# Binder design against a RusA family endodeoxyribonuclease

A methionine on the face of a helix, with an isoleucine and a leucine beside it, marked this site on the RusA family crossover junction endodeoxyribonuclease of Veillonella montpellierensis.

Target sequence, possibly one domain of the protein: MTDEIMSITLDCQYPTLNEYINVERYNRYSANSQKQKYTNITKMLAKHCNKVTEKADMLFEWHVATKHDHDNIAFAKKFILDGFKQAGVIKDDKQAYIGHLYDEFYKDTRSYVIVHVLKHQSNGRLKG

Starting design, a 93-residue minibinder: SYREDIKEFIKIIEKNMKAVEKYIKENHPKKELKDYLIYIKDEYDNAAELYKIALREQGEKGLKEVKEKLKETKKKFKKLKKKAKEIYDRLNQ

Structure prediction before any mutation:
């Protein structure tokens, strides 16, 4: 069974992939603004979290008040991992420090995400 | 209090954001300046949302640190406004 190192609630409605692409396409000066916004929000929300020094797996528990497709919602993991890196929660967002990424989706009255940082498990699909 | 100082800063940001929107609507700036002013408006909106989340999520110790960041945010907007003036001046040579 996977041991949870910590969890953090990110009480923020992150943009979908489509929303991000639309913002980046219409204005050359705005191309980076949305990335910076959500990375900075994540950094601030994660500021006082414990620091993880070894490779870890992550479960993103998405609470969803919208009807957007799940893969469109889950795009925001990129902002979350960048924010965790900048807050020092993880050393880097490269494969050396990030293992398996899992997503779960639950209907809710408001959109937010709980990130569960888990001890890395090297099990492959064939090994069960 | 730190909370009240941050609330006041949010009001200033939102006022400045509305002023930029009004300028764009009334002056119909050329595309390069318009695009940069929209960027400034978006940066004001982003900062306001960030500080609103901070007010919701941080206790007094965290808000002290957030208040210290207000200087950096003010400096950023000063630089953005300076760049907008440079664009304006170049377009109106």
């Amino acid at each position: 069974m996977t041991d949870e190192i910590m969890s953090i609630t990110l009480d923020c409605q992150y943009p979908t992939l489509n929303e991000y692409i639309n913002v980046e396409r219409y204005n050359r000066y705005s191309a980076n603004s949305q990335k910076q916004k959500y990375t900075n929000i994540t950094k601030m929300l994660a500021k006082h979290c414990n620091k993880v020094t070894e490779k870890a797996d992550m479960l993103f528990e998405w609470h969803v008040a919208t009807k957007h497709d799940h893969d469109n919602i889950a795009f925001a993991k990129k902002f979350i991992l960048d924010g965790f890196k900048q807050a020092g929660v993880i050393k880097d967002d490269k494969q050396a420090y990030i293992g398996h990424l899992y997503d779960e989706f639950y209907k809710d009255t408001r959109s937010y995400v709980i990130v569960h940082v888990l001890k890395h498990q090297s099990n492959g699909r064939l090994k069960g | 209090s730190y909370r009240e100082d941050i609330k006041e800063f949010i009001k200033i940001i939102e006022k400045n954001m509305k002023a930029v929107e009004k300028y764009i609507k009334e002056n119909h700036p050329k595309k390069e300046l318009k695009d940069y002013l929209i960027y400034i408006k978006d940066e004001y909106d982003n900062a306001a949302e960030l500080y609103k989340i901070a007010l919701r999520e941080q206790g007094e110790k965290g808000l002290k640190e957030v208040k210290e960041k207000l200087k950096e945010t003010k400096k950023k907007f000063k630089k953005l406004k300076k760049k907008a003036k440079e664009i304006y001046d170049r377009l109106n040579q």

The methionine was target M44, and its neighbours were I41 and L45. The binder's second helix ran across this patch, from target Y29 at one end to target D11 at the other. Every structure and binding effect described here came from computation, not experiment. Each candidate was made from the working design, the best so far, and compared with it. All replacements were in the binder.

## The contacts at target Y29 and M44

The first candidate, Y36->I, replaced a tyrosine that lay against target Y29. Following this replacement, the binder was predicted to bind less tightly, and it was set aside. Isoleucine still touched Y29, but a branched side chain probably matched that ring less well than another flat ring did.

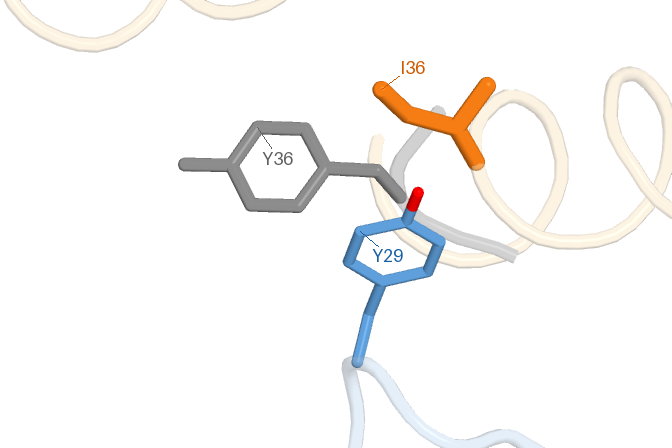
Y36->I beside target Y29, with the old side chain in gray, the new one in orange and target residues in blue. Throughout, dashed lines are the polar contacts of just the one model drawn; the description keeps to bonds found in a majority of the models.

L50->Y changed a leucine that rested on target N40, I41 and M44. The computed verdict was much tighter binding, and this became the working design. Tyrosine kept the same partners, and its broad ring likely covered them more fully. Binder N46 also gained a hydrogen bond to target K37 and binder I53 reached target C12, although binder R56 lost its packing against target D11.

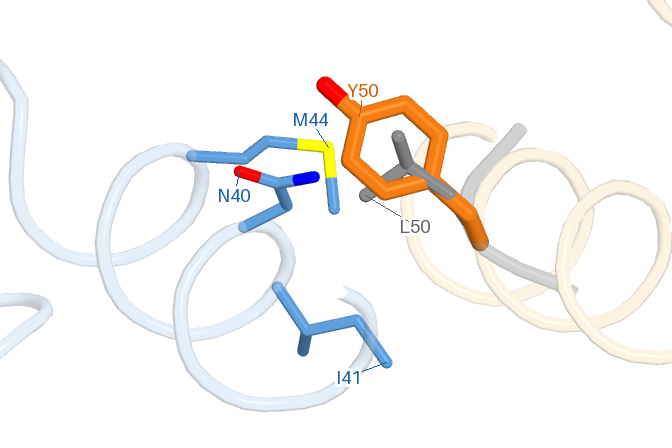
L50->Y with target N40, I41 and M44.

## The charged and polar contacts along the second helix

E49->D and R56->H came together. The glutamate had formed a salt bridge with target K37, while the arginine had formed one with target D11 and hydrogen-bonded to its backbone. With both replacements, predicted binding weakened. Aspartate preserved the bridge to K37, but histidine, shorter and mostly uncharged, hardly reached D11. That made position 56 the likelier cause, though the pair could not separate them.

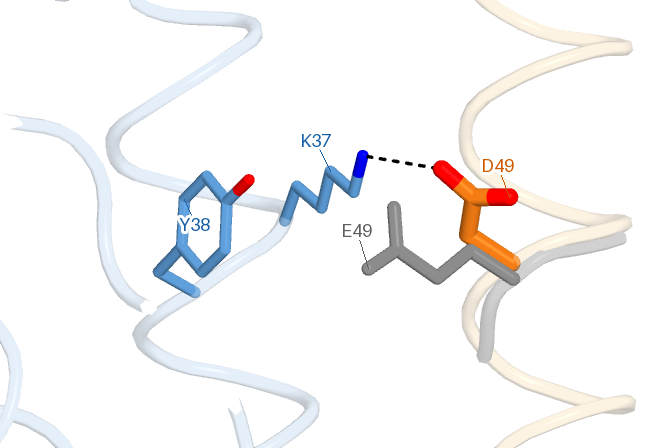
E49->D with target K37 and Y38.

The next candidate combined E32->Q, D35->E, E43->Q and K83->R. Binder E32 had formed a salt bridge with target R28, D35 had met target N27 and Y29, E43 had hydrogen-bonded to target S33, and K83 had grazed Y29. The modelled complex was much less stable. The hydrogen bonds to N27 and S33 survived, but positions 32 and 83 had no lasting contact, position 35 left Y29, and binder E65 lost its salt bridge with target K47. The lost charge pairs may have mattered, but no single replacement could be blamed.

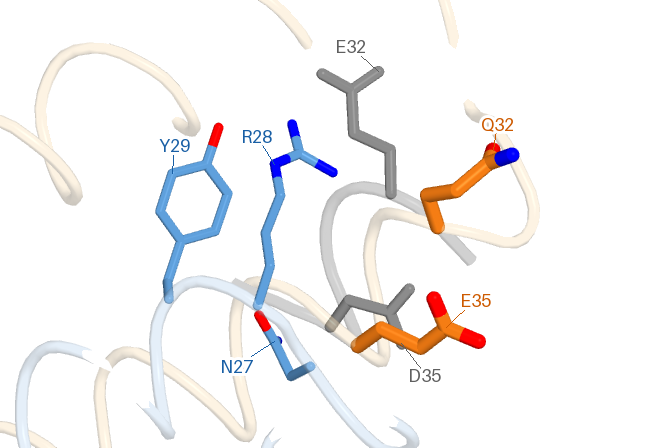
D35->E and E32->Q with target N27, R28 and Y29.

E32->Q appeared again with Y39->D, I53->L and E65->L. Besides the bridge to target R28, this involved the packing of Y39 on target Y29 and S30, that of I53 on target C12, I41, M44 and L45, and the bridge from E65 to target K47. This variant was predicted to bind far worse. It could not be placed reliably on the target, so there were no contacts to explain the result.

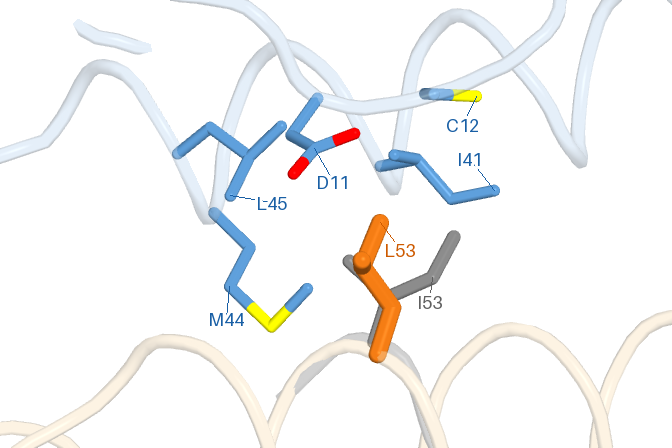
I53->L, laid onto the earlier design's pose, with target D11, C12, I41, M44 and L45.

R56->E reversed the charge of the arginine that held target D11 by both side chain and backbone. Following this replacement, the binder was expected to bind much less tightly. Glutamate found no stable partner, presumably because it was repelled by D11 and could not donate the arginine's hydrogen bond. The bond from binder N46 to target K37 disappeared too.

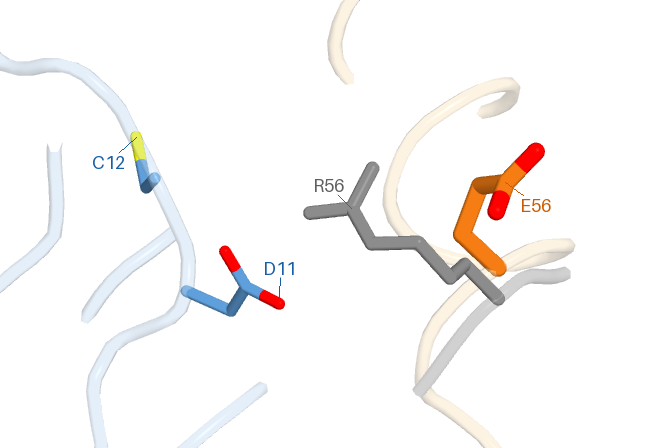
R56->E with target D11 and C12.

Another candidate joined I38->M, E43->L, I53->V and R56->K. The old residues had, respectively, brushed target N27, hydrogen-bonded to target S33, covered the patch around target M44 and held target D11. The prediction was for much looser binding. Methionine reached target Y26, but leucine gave up the S33 bond and valine fell short of target C12 and I41. Lysine kept the D11 salt bridge without the backbone bond, and sat near the like charge of target R110. Any of these could have contributed.

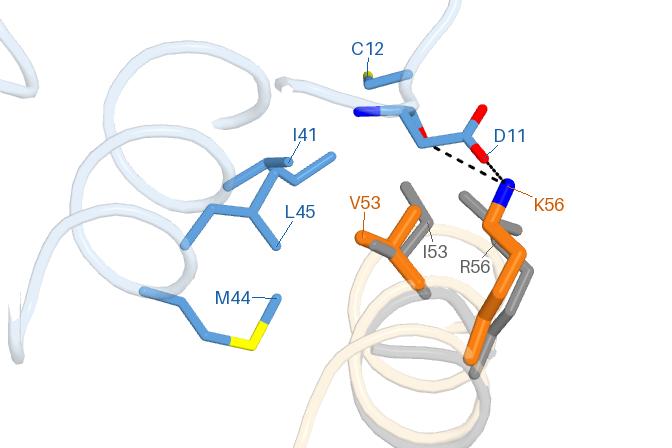
I53->V and R56->K with target D11, C12, I41, M44 and L45.

## The hydrophobic patch and its edge at target D11

Y50->F and E57->K altered the ring on target N40, I41 and M44, and a glutamate that leaned on target L45 close to the like charge of target D11. With the pair, computed binding weakened. Phenylalanine kept the ring's partners and lysine formed a salt bridge with D11, yet binder N46 again lost its bond to target K37. Either the missing hydroxyl or the long lysine could have been responsible.

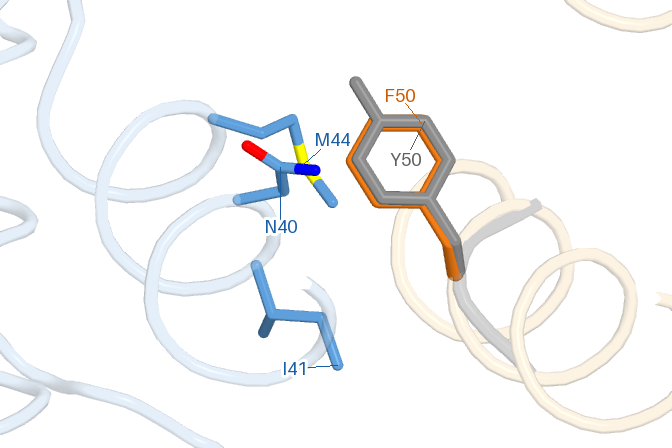
Y50->F with target N40, I41 and M44.

E57->F changed only that glutamate between target D11 and L45. The complex was predicted to be much less stable. The ring lay against both residues, but binder R56 lost its bond to the D11 backbone, binder I53 left target C12, and the bond from binder N46 to target K37 was gone. Bulk here seemed to disturb the neighbouring contacts.

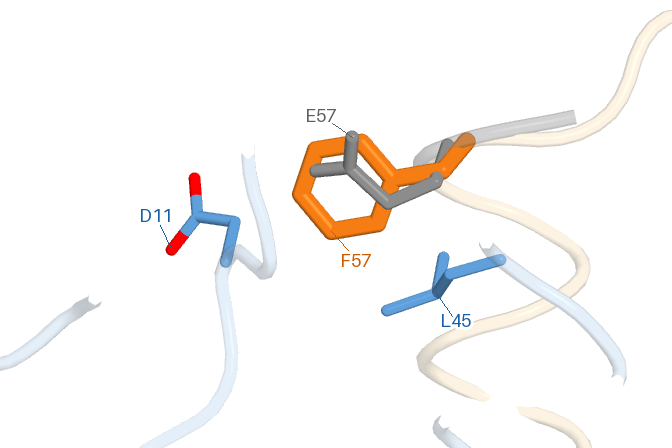
E57->F with target D11 and L45.

Y39->G and E57->N removed the ring lying on target Y29 and S30 and shortened the same glutamate beside target D11. This variant was predicted to bind better and became the working design. Asparagine hydrogen-bonded to D11 and still touched target L45, plausibly relieving repulsion without crowding. Glycine made little contact, and binder D35 left Y29, but binder D42 and N46 gained hydrogen bonds to target S30 and S33, respectively. Losing the ring may have let the helix settle, though neither replacement was tried alone.

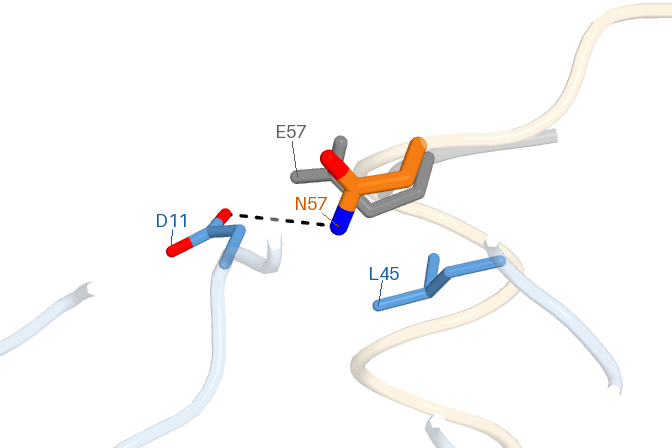
E57->N with target D11 and L45.

K7->E and Q58->L changed a first-helix lysine with no regular target contact and a loop glutamine resting on target M44. Following these replacements, the binder was expected to bind about as tightly, so the working design stayed. Position 7 remained out of contact, leucine stayed on M44 and binder V66 joined it there. Binder N57 lost its hold on target D11, perhaps cancelling any gain.

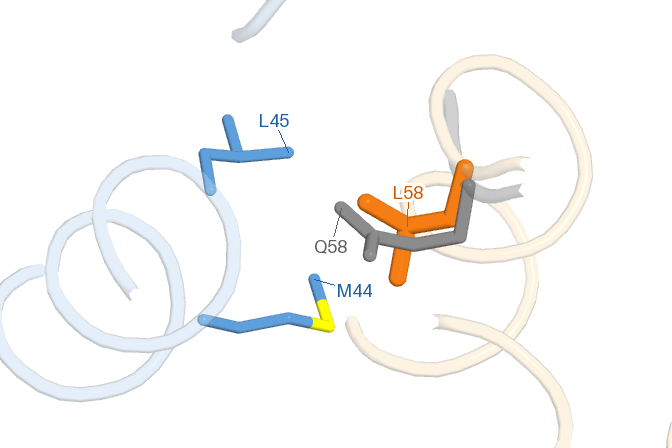
Q58->L with target M44 and L45.

## The polar middle and the loop over target M44

N46->D and K76->G replaced an asparagine that hydrogen-bonded to target S33 and K37, and a third-helix lysine that hydrogen-bonded to target Q36. The computed outcome was far looser binding. Aspartate formed a salt bridge with K37 in place of those hydrogen bonds, and glycine lost Q36. Contacts shifted around target D11, while binder D35 and Y36 lost their respective contacts with target N27 and Y29. Aspartate's inability to donate a hydrogen bond, or glycine's tendency to loosen a helix, might have accounted for the drop.

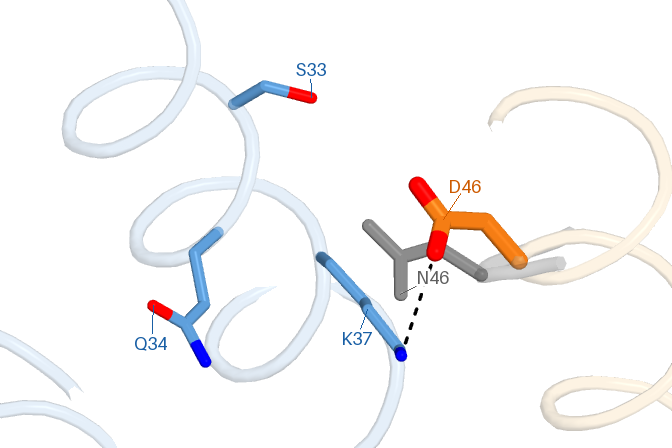
N46->D with target S33, Q34 and K37.

M17->R, N57->S, Q58->L and K69->L formed the next candidate. Binder M17 and K69 had no consistent target contacts, N57 had met target D11 and L45, and Q58 had rested on target M44. With these replacements, predicted binding improved, and all were carried into the working design. Serine only grazed D11 and L45, while binder R56 packed against D11 again. Leucine 58 and binder V66 lay on M44, and positions 17 and 69 stayed out of contact. The small serine may have left room for the arginine. Q58->L had brought no net gain in its earlier pairing, and the credit could not be assigned.

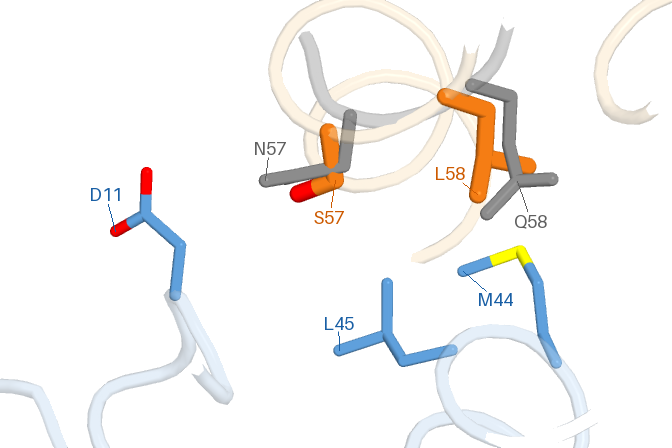
N57->S and Q58->L with target D11, M44 and L45.

## The rim around target N27 and Y29

Y36->F removed the hydroxyl from the tyrosine on target Y29. The modelled complex was about as stable as before, and the replacement was not kept. Phenylalanine held the same contact. Alongside the isoleucine result, this suggested that the ring mattered and the hydroxyl did not.

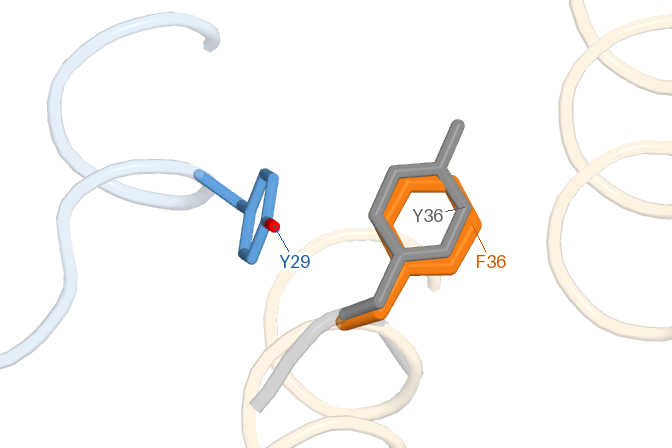
Y36->F with target Y29.

D35->S changed an aspartate that touched target Y29 and hydrogen-bonded through its own backbone to target N27. This variant was predicted to bind about as well, leaving the working design unchanged. Serine kept both contacts and added a hydrogen bond to N27, so the negative charge appeared dispensable.

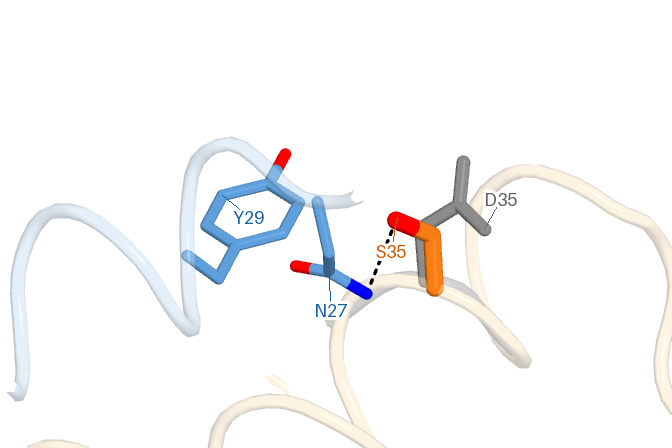
D35->S with target N27 and Y29.

## The third helix

K61->H replaced a lysine lying against target H48. Following this replacement, the binder was expected to bind about as tightly, and it was not adopted. Histidine made the same contact, which apparently did not depend on a full positive charge.

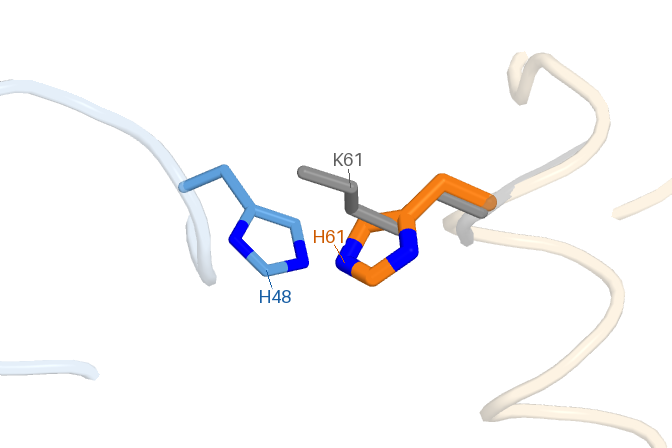
K61->H with target H48.

V66->L enlarged a valine on target M44. Computed binding was on par with the working design, which was retained. Leucine also lay on M44, while binder E65 stopped packing against target K47. Either aliphatic side chain seemed adequate.

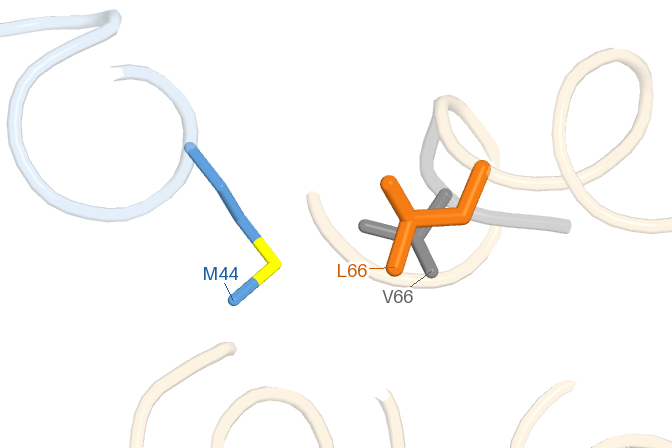
V66->L with target M44.

## What the target favored

The best design was the one reached with M17->R, N57->S, Q58->L and K69->L, which also carried L50->Y and Y39->G. It was predicted to bind far better than the starting design, with a confidently modelled interface.

Final sequence: SYREDIKEFIKIIEKNRKAVEKYIKENHPKKELKDYLIGIKDEYDNAAEYYKIALRSLGEKGLKEVKELLKETKKKFKKLKKKAKEIYDRLNQ

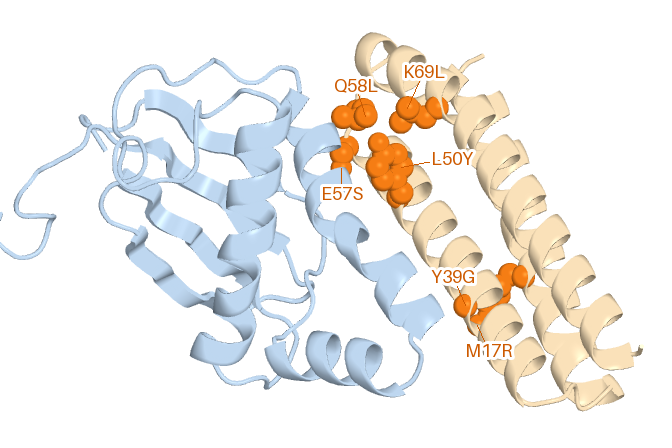
The final complex, with the target in pale blue, the binder in pale orange and side chains that differ from the start as orange spheres.

The predictions favored broad cover of target I41, M44 and L45. Tyrosine at binder position 50 gave the clearest gain, with binder I53, A54, L58 and V66 completing the cover. At target D11, they favored arginine at binder position 56 and a small, neutral polar residue at 57. Charge reversal at 56 and a bulky ring at 57 were each heavily penalized, and no candidate with histidine or lysine at 56, or lysine at 57, kept pace.

In the middle, the favored design used binder D42, E43, N46 and E49 to make polar contacts with target S30, S33 and K37. The hydrogen bond from N46 to K37 was missing from many candidates predicted to bind worse, and new salt bridges did not rescue them. Binder E65 paired with target K47 at the edge.

At target Y29, the predictions favored an aromatic ring over isoleucine at binder position 36, while the ring at 39 could be spared. Binder positions 35, 61 and 66 tolerated serine, histidine and leucine, respectively, with no predicted gain.